User: A loop phenylalanine marks the binding site on this putative pre-16S rRNA nuclease from a Verrucomicrobiota bacterium.

Target: MIARLLGLDYGDSRIGLAISDQLGSFAHPYRTLPSGHRVVEEIRAIVAREQISGIVIGLPRNMDGTLGSSAAKAKTFGEQLALALPAIKILFWDERLTTQEAQRALHAAGKTTRQSRKMIDQVAAQILLQNYLDSLQWARLSNA

Starting minibinder: SEEEAFRRILEEAERLFREARRRGDREMAKQAIREIPVKALVEMDEEMVRRFYDALRELSARYQ

Folding the sequences together gives this model.
């Protein structure tokens, strides 16, 4: 059985979600949820509906490369999810350069679009999940 | 119109997924999945983009 993963871009107001295919090859934008007291229950429902086996949570970094309050909030949220979903693997993924590159591309596109921030959050989650999936592919190829 | 953009961009995605499968080119498929959502963001509003992303995901699955 092939694991399906959820990518999670945590924010104080909104959480962006991406979902992998059943083969773990490609990440797709999925949904944006409001941050709040119901968000864990909404994620539990998604995990059940989509048969998610793991959640990859991005850890943002400060401009100086250190983990700050945003990363601490993401970690706290991931711990909350782990308690609520004990069968689900919770993984943290460093968003350093890859997240910045993705955000620059989205900002350039956003200058000419009618986009809501909710859709941009989903694409950001897609990019972090795809970077994680790519890292697994490289690990497999490097072991050959 | 946005409906025309929806159809046009989804048809472009299908062409790319079909060609990627024909060539066995995983990187071509990955590039399409990275680029196509941005094209939709440029040309569609929030409601249409949400519908488009669902359609794109279903389309991608058909070519795996």
């Amino acid at each position: 059985m092939i694991a399906r993963l959820l990518g999670l871009d945590y924010g104080d107001s909104r959480i962006g979600l991406a979902i992998s295919d059943q083969l773990g090859s490609f990440a797709h934008p999925y949904r944006t949820l409001p941050s709040g007291h119901r968000v864990v229950e909404e994620i539990r429902a998604i995990v059940a509906r989509e048969q998610i086996s793991g959640i990859v949570i991005g850890l943002p970094r400060n401009m100086d490369g250190t983990l700050g309050s945003s990363a601490a909030k993401a970690k706290t949220f991931g711990e909350q999810l782990a308690l609520a979903l004990p069968a689900i693997k919770i993984l943290f993924w460093d968003e350093r350069l890859t997240t910045q590159e993705a955000q620059r591309a989205l900002h350039a596109a956003g200058k000419t679009t009618r986009q809501s921030r909710k859709m941009i959050d989903q694409v950001a989650a897609q990019i972090l999940l795809q970077n994680y999936l790519d890292s697994l592919q490289w690990a497999r190829l490097s072991n050959a | 119109s946005e409906e025309e953009a929806f159809r046009r961009i989804l048809e472009e995605a299908e062409r790319l997924f079909r060609e990627a499968r024909r060539r066995g080119d995983r990187e071509m498929a990955k590039q399409a999945i990275r680029e196509i959502p941005v094209k939709a963001l440029v040309e569609m509003d929030e409601e249409m983009v949400r519908r488009f992303y669902d359609a794109l995901r279903e389309l991608s699955a058909r070519y795996q």

How do they meet?

Expert: The binder's second helix gathers Arg26, Ala29, Lys30 and Ile33 around target Phe26, while its Leu41, Glu46 and Val49 cover target Met119. All structures and binding effects here are computed, with nothing measured. Each mutant is compared with the parent sequence, the best design so far.

User: What happens with serine in place of Ala40?

Expert: Predicted affinity decreases sharply, and no reliable complex emerges. This second-helix alanine has no steady target contact, so contacts don't explain the loss. Serine may destabilize the helix.

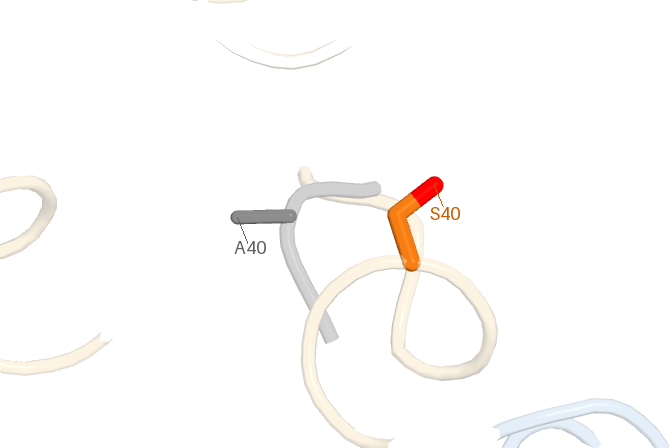
Serine (orange) in place of Ala40 (gray), overlaid on the parent's pose, with no target residue (otherwise blue) near enough to draw. Each close-up shows one of several predicted models, with close polar atoms joined by dashes; the text follows the consensus of the predictions, so the two can differ.

User: And glutamine in place of Pro37, with tyrosine in place of Leu41?

Expert: A large predicted loss, with the binding pose uncertain. In the parent's second helix, Pro37 grazes target Gln126 and Leu41 rests on target Met119. Larger, more polar side chains may fit poorly, though either change could be responsible.

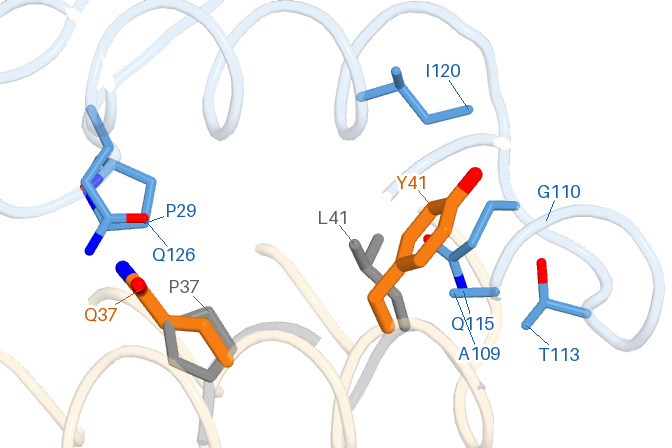
Glutamine in place of Pro37 and tyrosine in place of Leu41, overlaid on the parent's pose near target Pro29, Ile120 and Gln126.

User: What about arginine in place of Gln31 and glutamine in place of Val42?

Expert: Predicted affinity increases greatly, making this the parent sequence. On the second helix, position 31 still lacks a steady partner, and Gln42 only brushes the region around target Ala109, where valine packs. Elsewhere, binder Arg34 gains target Ile127 and binder Tyr53 gains target Tyr30, while some packing on target Met119 disappears. The binder may settle differently, but neither change can be credited alone.

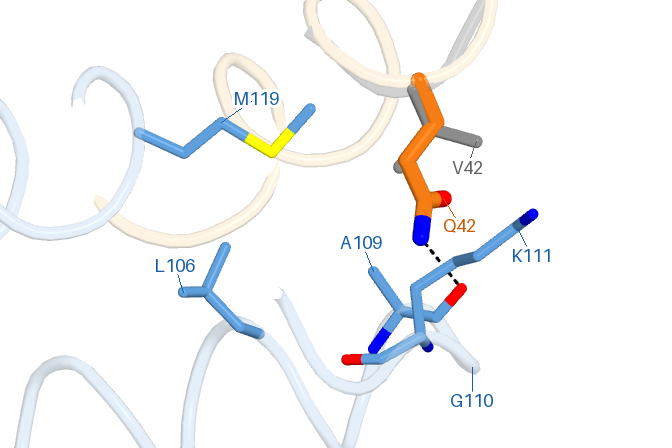
Glutamine in place of Val42 near target Leu106, Ala109 and Lys111, with the old binder overlaid on the new pose.

User: Tyrosine in place of Arg26, with alanine in place of Tyr53?

Expert: The predicted loss is large. Binder Tyr26 keeps target Phe26 but lacks arginine's hydrogen bond to Ser25 and salt bridge to Asp134. On the third helix, alanine gives up target Pro29, Tyr30 and Gln122, plausibly leaving a gap.

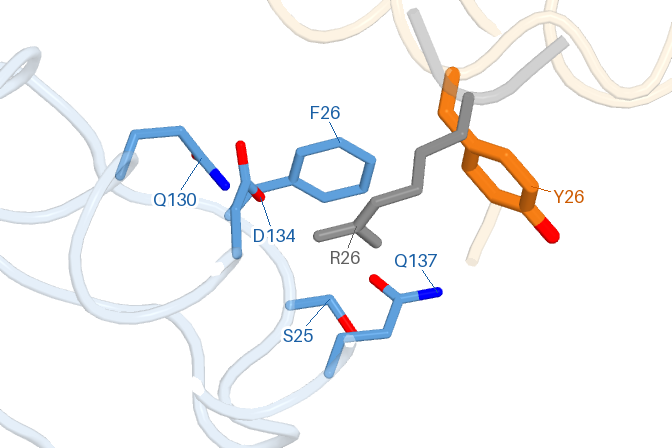
Tyrosine in place of Arg26, near target Ser25, Phe26 and Asp134.

User: How does valine in place of Ile33 fare?

Expert: Predicted affinity decreases. Isoleucine spans target Phe26 and His28, whereas valine, one carbon smaller, reaches only His28. Covering both rings seems to matter.

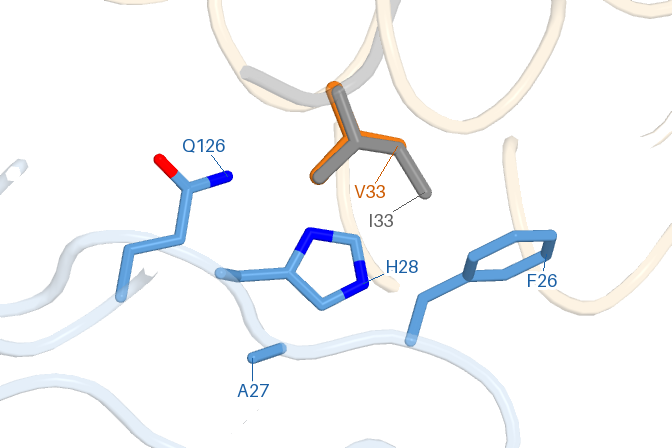
Valine in place of Ile33, beside target Phe26 and His28.

User: Phenylalanine in place of Gln42?

Expert: It brings a large predicted loss. The ring packs against target Lys111, which glutamine only skims, so the contacts offer no clear cause. A bulky hydrophobic group may suit this edge poorly.

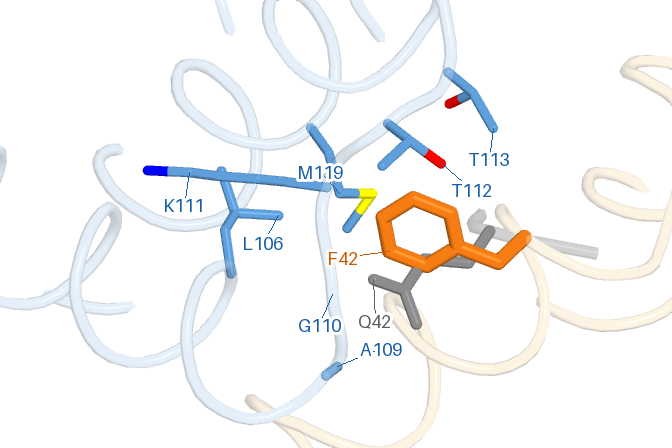
Phenylalanine in place of Gln42, near target Ala109 and Lys111.

User: What of tyrosine in place of Lys30, plus tryptophan in place of Glu46?

Expert: Predicted affinity decreases steeply, and the binder cannot be placed reliably. In the parent sequence, Lys30 pairs with target Asp134 and third-helix Glu46 with target Lys118. Neutral aromatics cannot form those salt bridges, and their bulk may also interfere.

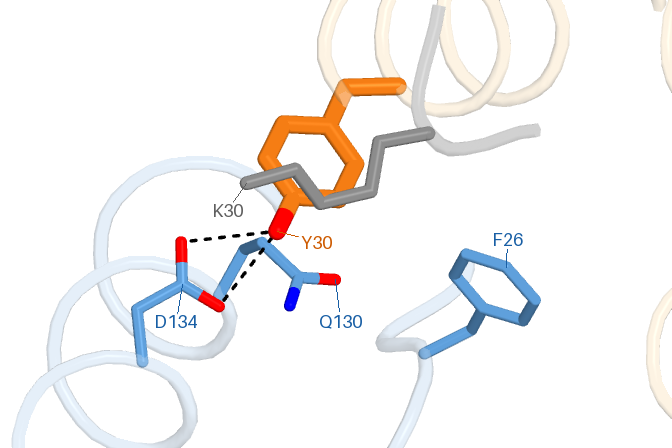
Tyrosine in place of Lys30, with target Phe26, Gln130 and Asp134.

User: Aspartate in place of Arg50?

Expert: That gives a predicted loss. This third-helix arginine lies against the target's Arg31 despite their like charges. Aspartate offers the opposite charge but finds no steady partner, perhaps because it is too short.

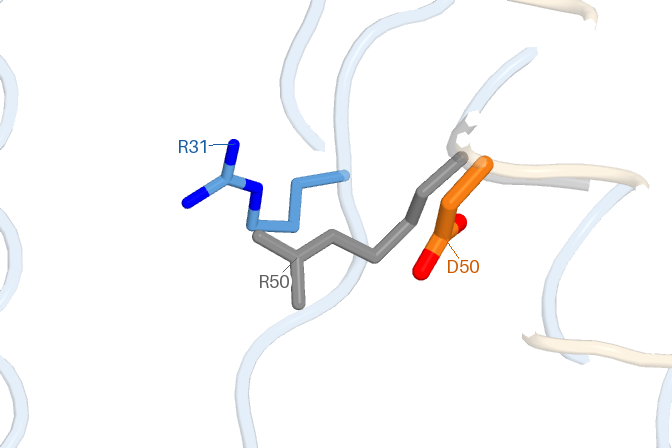
Aspartate in place of Arg50, near target Arg31.

User: And tyrosine in place of Arg26, now with glutamine in place of Tyr53?

Expert: Predicted affinity decreases greatly. Binder Tyr26 again keeps only target Phe26. Gln53 preserves the hydrogen bond to target Gln122 but loses the packing on Pro29 and Tyr30, suggesting that this bond cannot make up for the missing contacts.

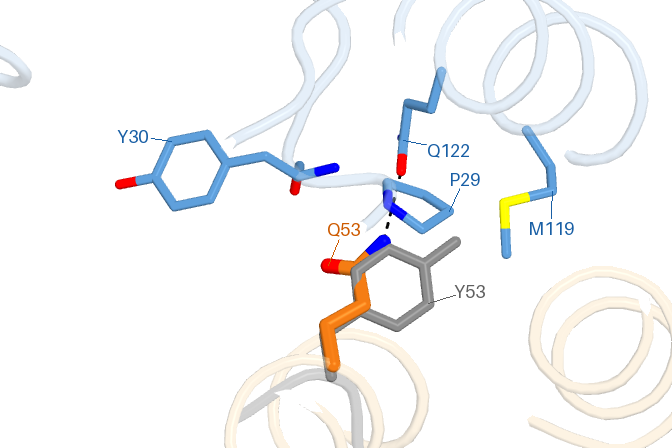
Glutamine in place of Tyr53, near target Pro29, Tyr30 and Gln122.

User: What does arginine in place of Lys30 do?

Expert: It causes a large predicted loss. Arginine retains the salt bridge to target Asp134 and the contact with Gln130, but leaves Phe26. Lysine's hydrocarbon stem lying on that ring probably contributes something that charge alone cannot.

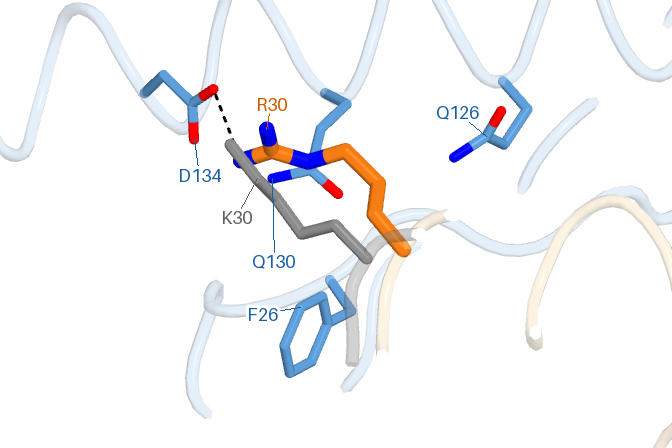
Arginine in place of Lys30, among target Phe26, Gln130 and Asp134.

User: Leucine in place of Arg34, with phenylalanine in place of Tyr53?

Expert: Predicted affinity increases, and both changes carry forward. Second-helix Leu34 trades target Ile127 for Gln126 and Gln130. Phe53 keeps target Pro29, gives up Tyr30 and the Gln122 hydrogen bond, and gains Met119. The backbone of binder Ile33 also regains a hydrogen bond to target Gln126. Better nonpolar packing may explain the pair's gain.

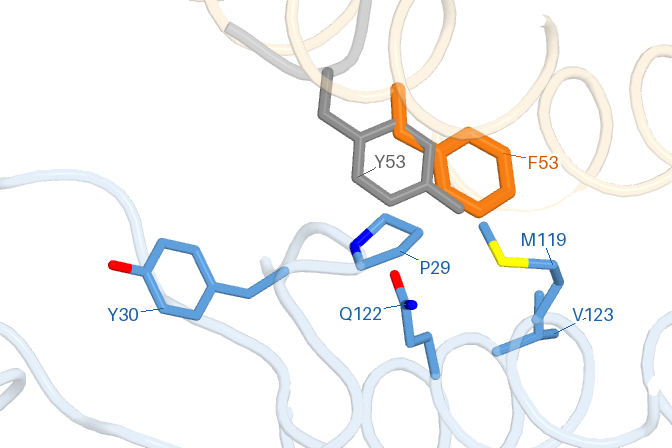
Phenylalanine in place of Tyr53, near target Pro29, Met119 and Gln122.

User: How about glutamine in place of Arg50?

Expert: A predicted gain, so this mutant becomes the parent sequence. Arginine only grazes target Met119 here. Glutamine packs against it and hydrogen bonds to target Gln122 and the Tyr30 backbone. Its neutral amide, both donor and acceptor, appears to have a suitable reach.

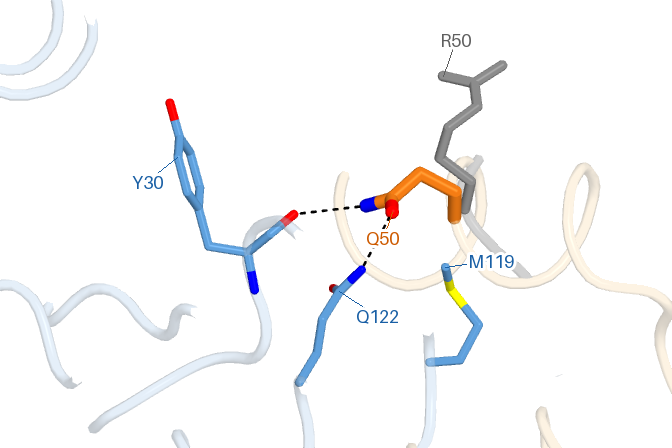
Glutamine in place of Arg50, with target Tyr30, Met119 and Gln122.

User: Serine in place of Leu34 and aspartate in place of Glu46?

Expert: Predicted affinity is about the same, so the parent sequence stays. Serine loses most of the packing on target Gln126 and Gln130. Aspartate exchanges the salt bridge to target Lys118 for hydrogen bonds to Ser116, which may compensate.

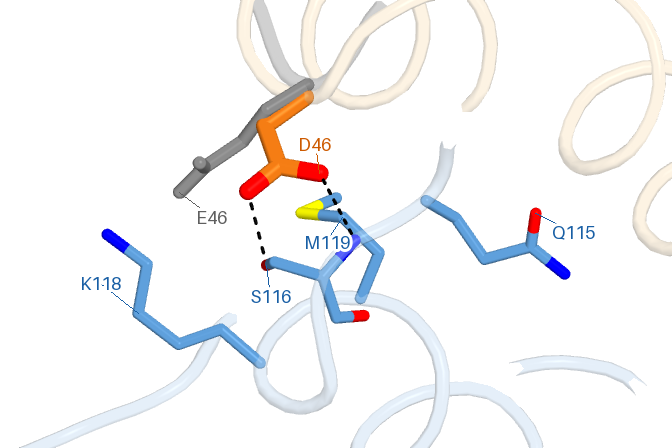
Aspartate in place of Glu46, near target Ser116, Lys118 and Met119.

User: And valine in place of Ala29, with serine in place of Glu46?

Expert: There is no clear predicted gain or loss, and neither is kept. Valine touches target Phe26 as alanine does. Serine holds target Met119 and bonds to the Ser116 backbone, so the Lys118 salt bridge looks replaceable.

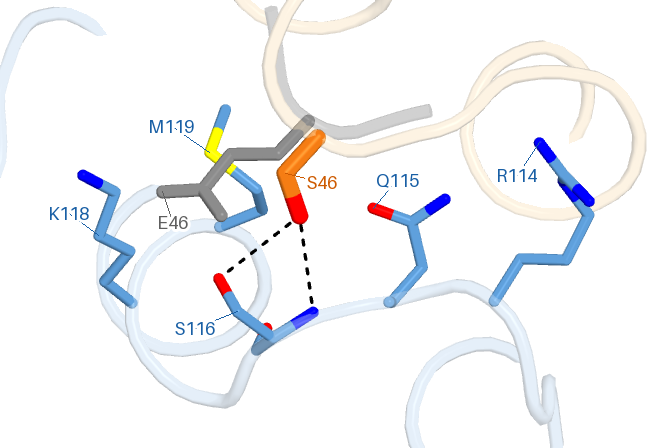
Serine in place of Glu46, beside target Ser116, Lys118 and Met119.

User: Phenylalanine in place of Arg26, plus glutamine in place of Leu34?

Expert: Predicted affinity holds roughly level, and the parent sequence stands. The hydrogen bond to target Ser25 goes, and packing on Gln126 and Gln130 fades. New contacts, from binder Leu41 to target Gln115 and binder Gln64 to target Phe26, may offset this.

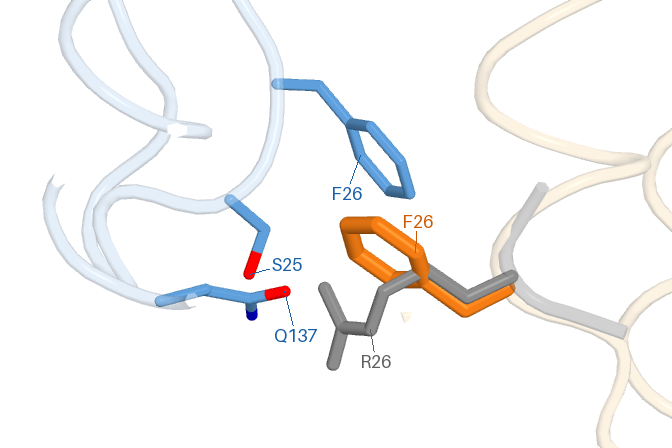
Phenylalanine in place of Arg26, near target Ser25, Phe26 and Gln137.

User: What about lysine in place of Ala29 and leucine in place of Arg57?

Expert: Predicted affinity hardly moves, so neither carries forward. Lysine maintains contact with target Phe26. Third-helix Leu57 keeps target Ile19 and His28, losing Tyr30 but also removing a positive charge near target Arg4. Those effects may cancel.

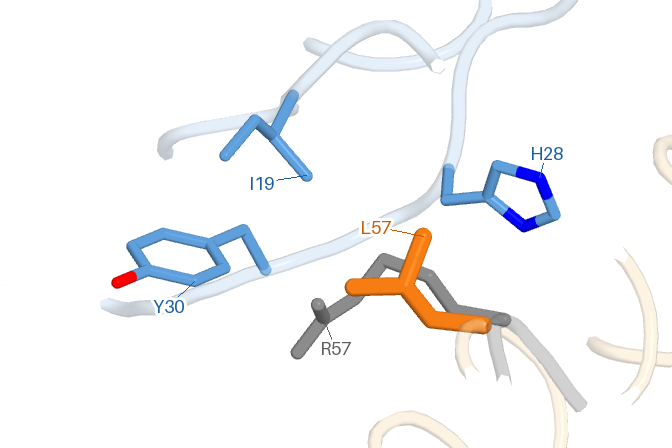
Leucine in place of Arg57, with target Ile19, His28 and Tyr30.

User: Threonine in place of Arg26, with histidine in place of Leu34?

Expert: Predicted affinity is essentially unchanged, and the parent sequence remains. Threonine drops the hydrogen bond to target Ser25, while histidine keeps leucine's packing partners and adds a bond to target Gln130, possibly an even trade.

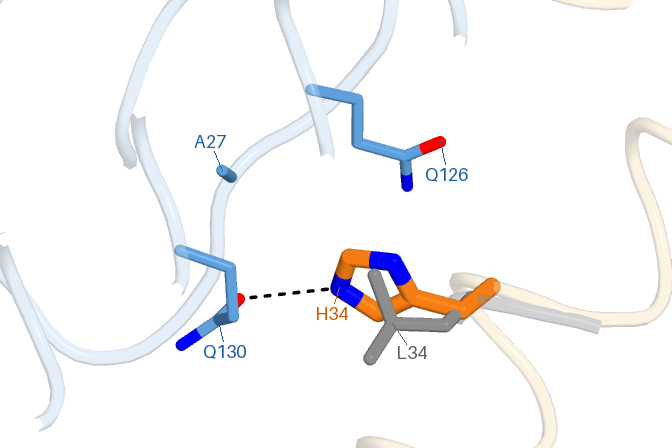
Histidine in place of Leu34, beside target Gln126 and Gln130.

User: Which design is best overall, and what does this target want?

Expert: The best carries Arg31, Leu34, Gln42, Gln50 and Phe53, with a confidently modelled interface and a large predicted gain over the start.

Final sequence: SEEEAFRRILEEAERLFREARRRGDREMAKRAILEIPVKALQEMDEEMVQRFFDALRELSARYQ

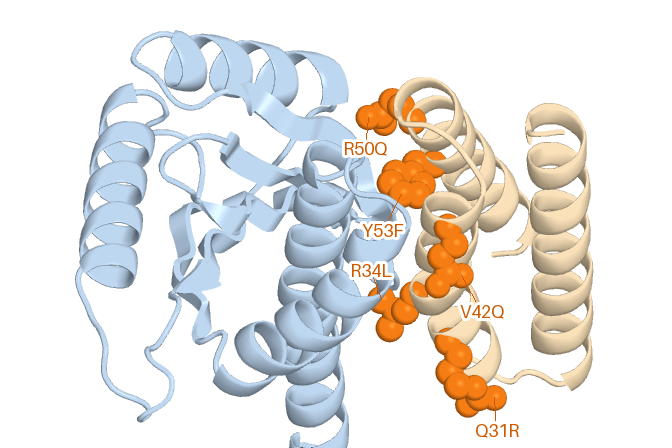
The final complex, with the target pale blue, the binder pale orange and side chains that differ from the start as orange spheres.

The predictions favor close packing around two target residues, Phe26 and Met119. At the first, the binder does best with Lys30, which also pairs with target Asp134, and Ile33, which also reaches target His28. At the second, the favored design uses nonpolar Leu41, Val49 and Phe53, with Gln50 supplying hydrogen bonds to target Tyr30 and Gln122. Binder positions 26, 29, 34, 46 and 57 accept some alternatives, at least in pairs.

The predictions disfavor arginine at binder position 30, valine at 33, serine at 40, phenylalanine at 42 and aspartate at 50. Paired changes also argue against losing the ring at 53 alongside tyrosine at 26, aromatics at 30 and 46, and larger, more polar residues at 37 and 41.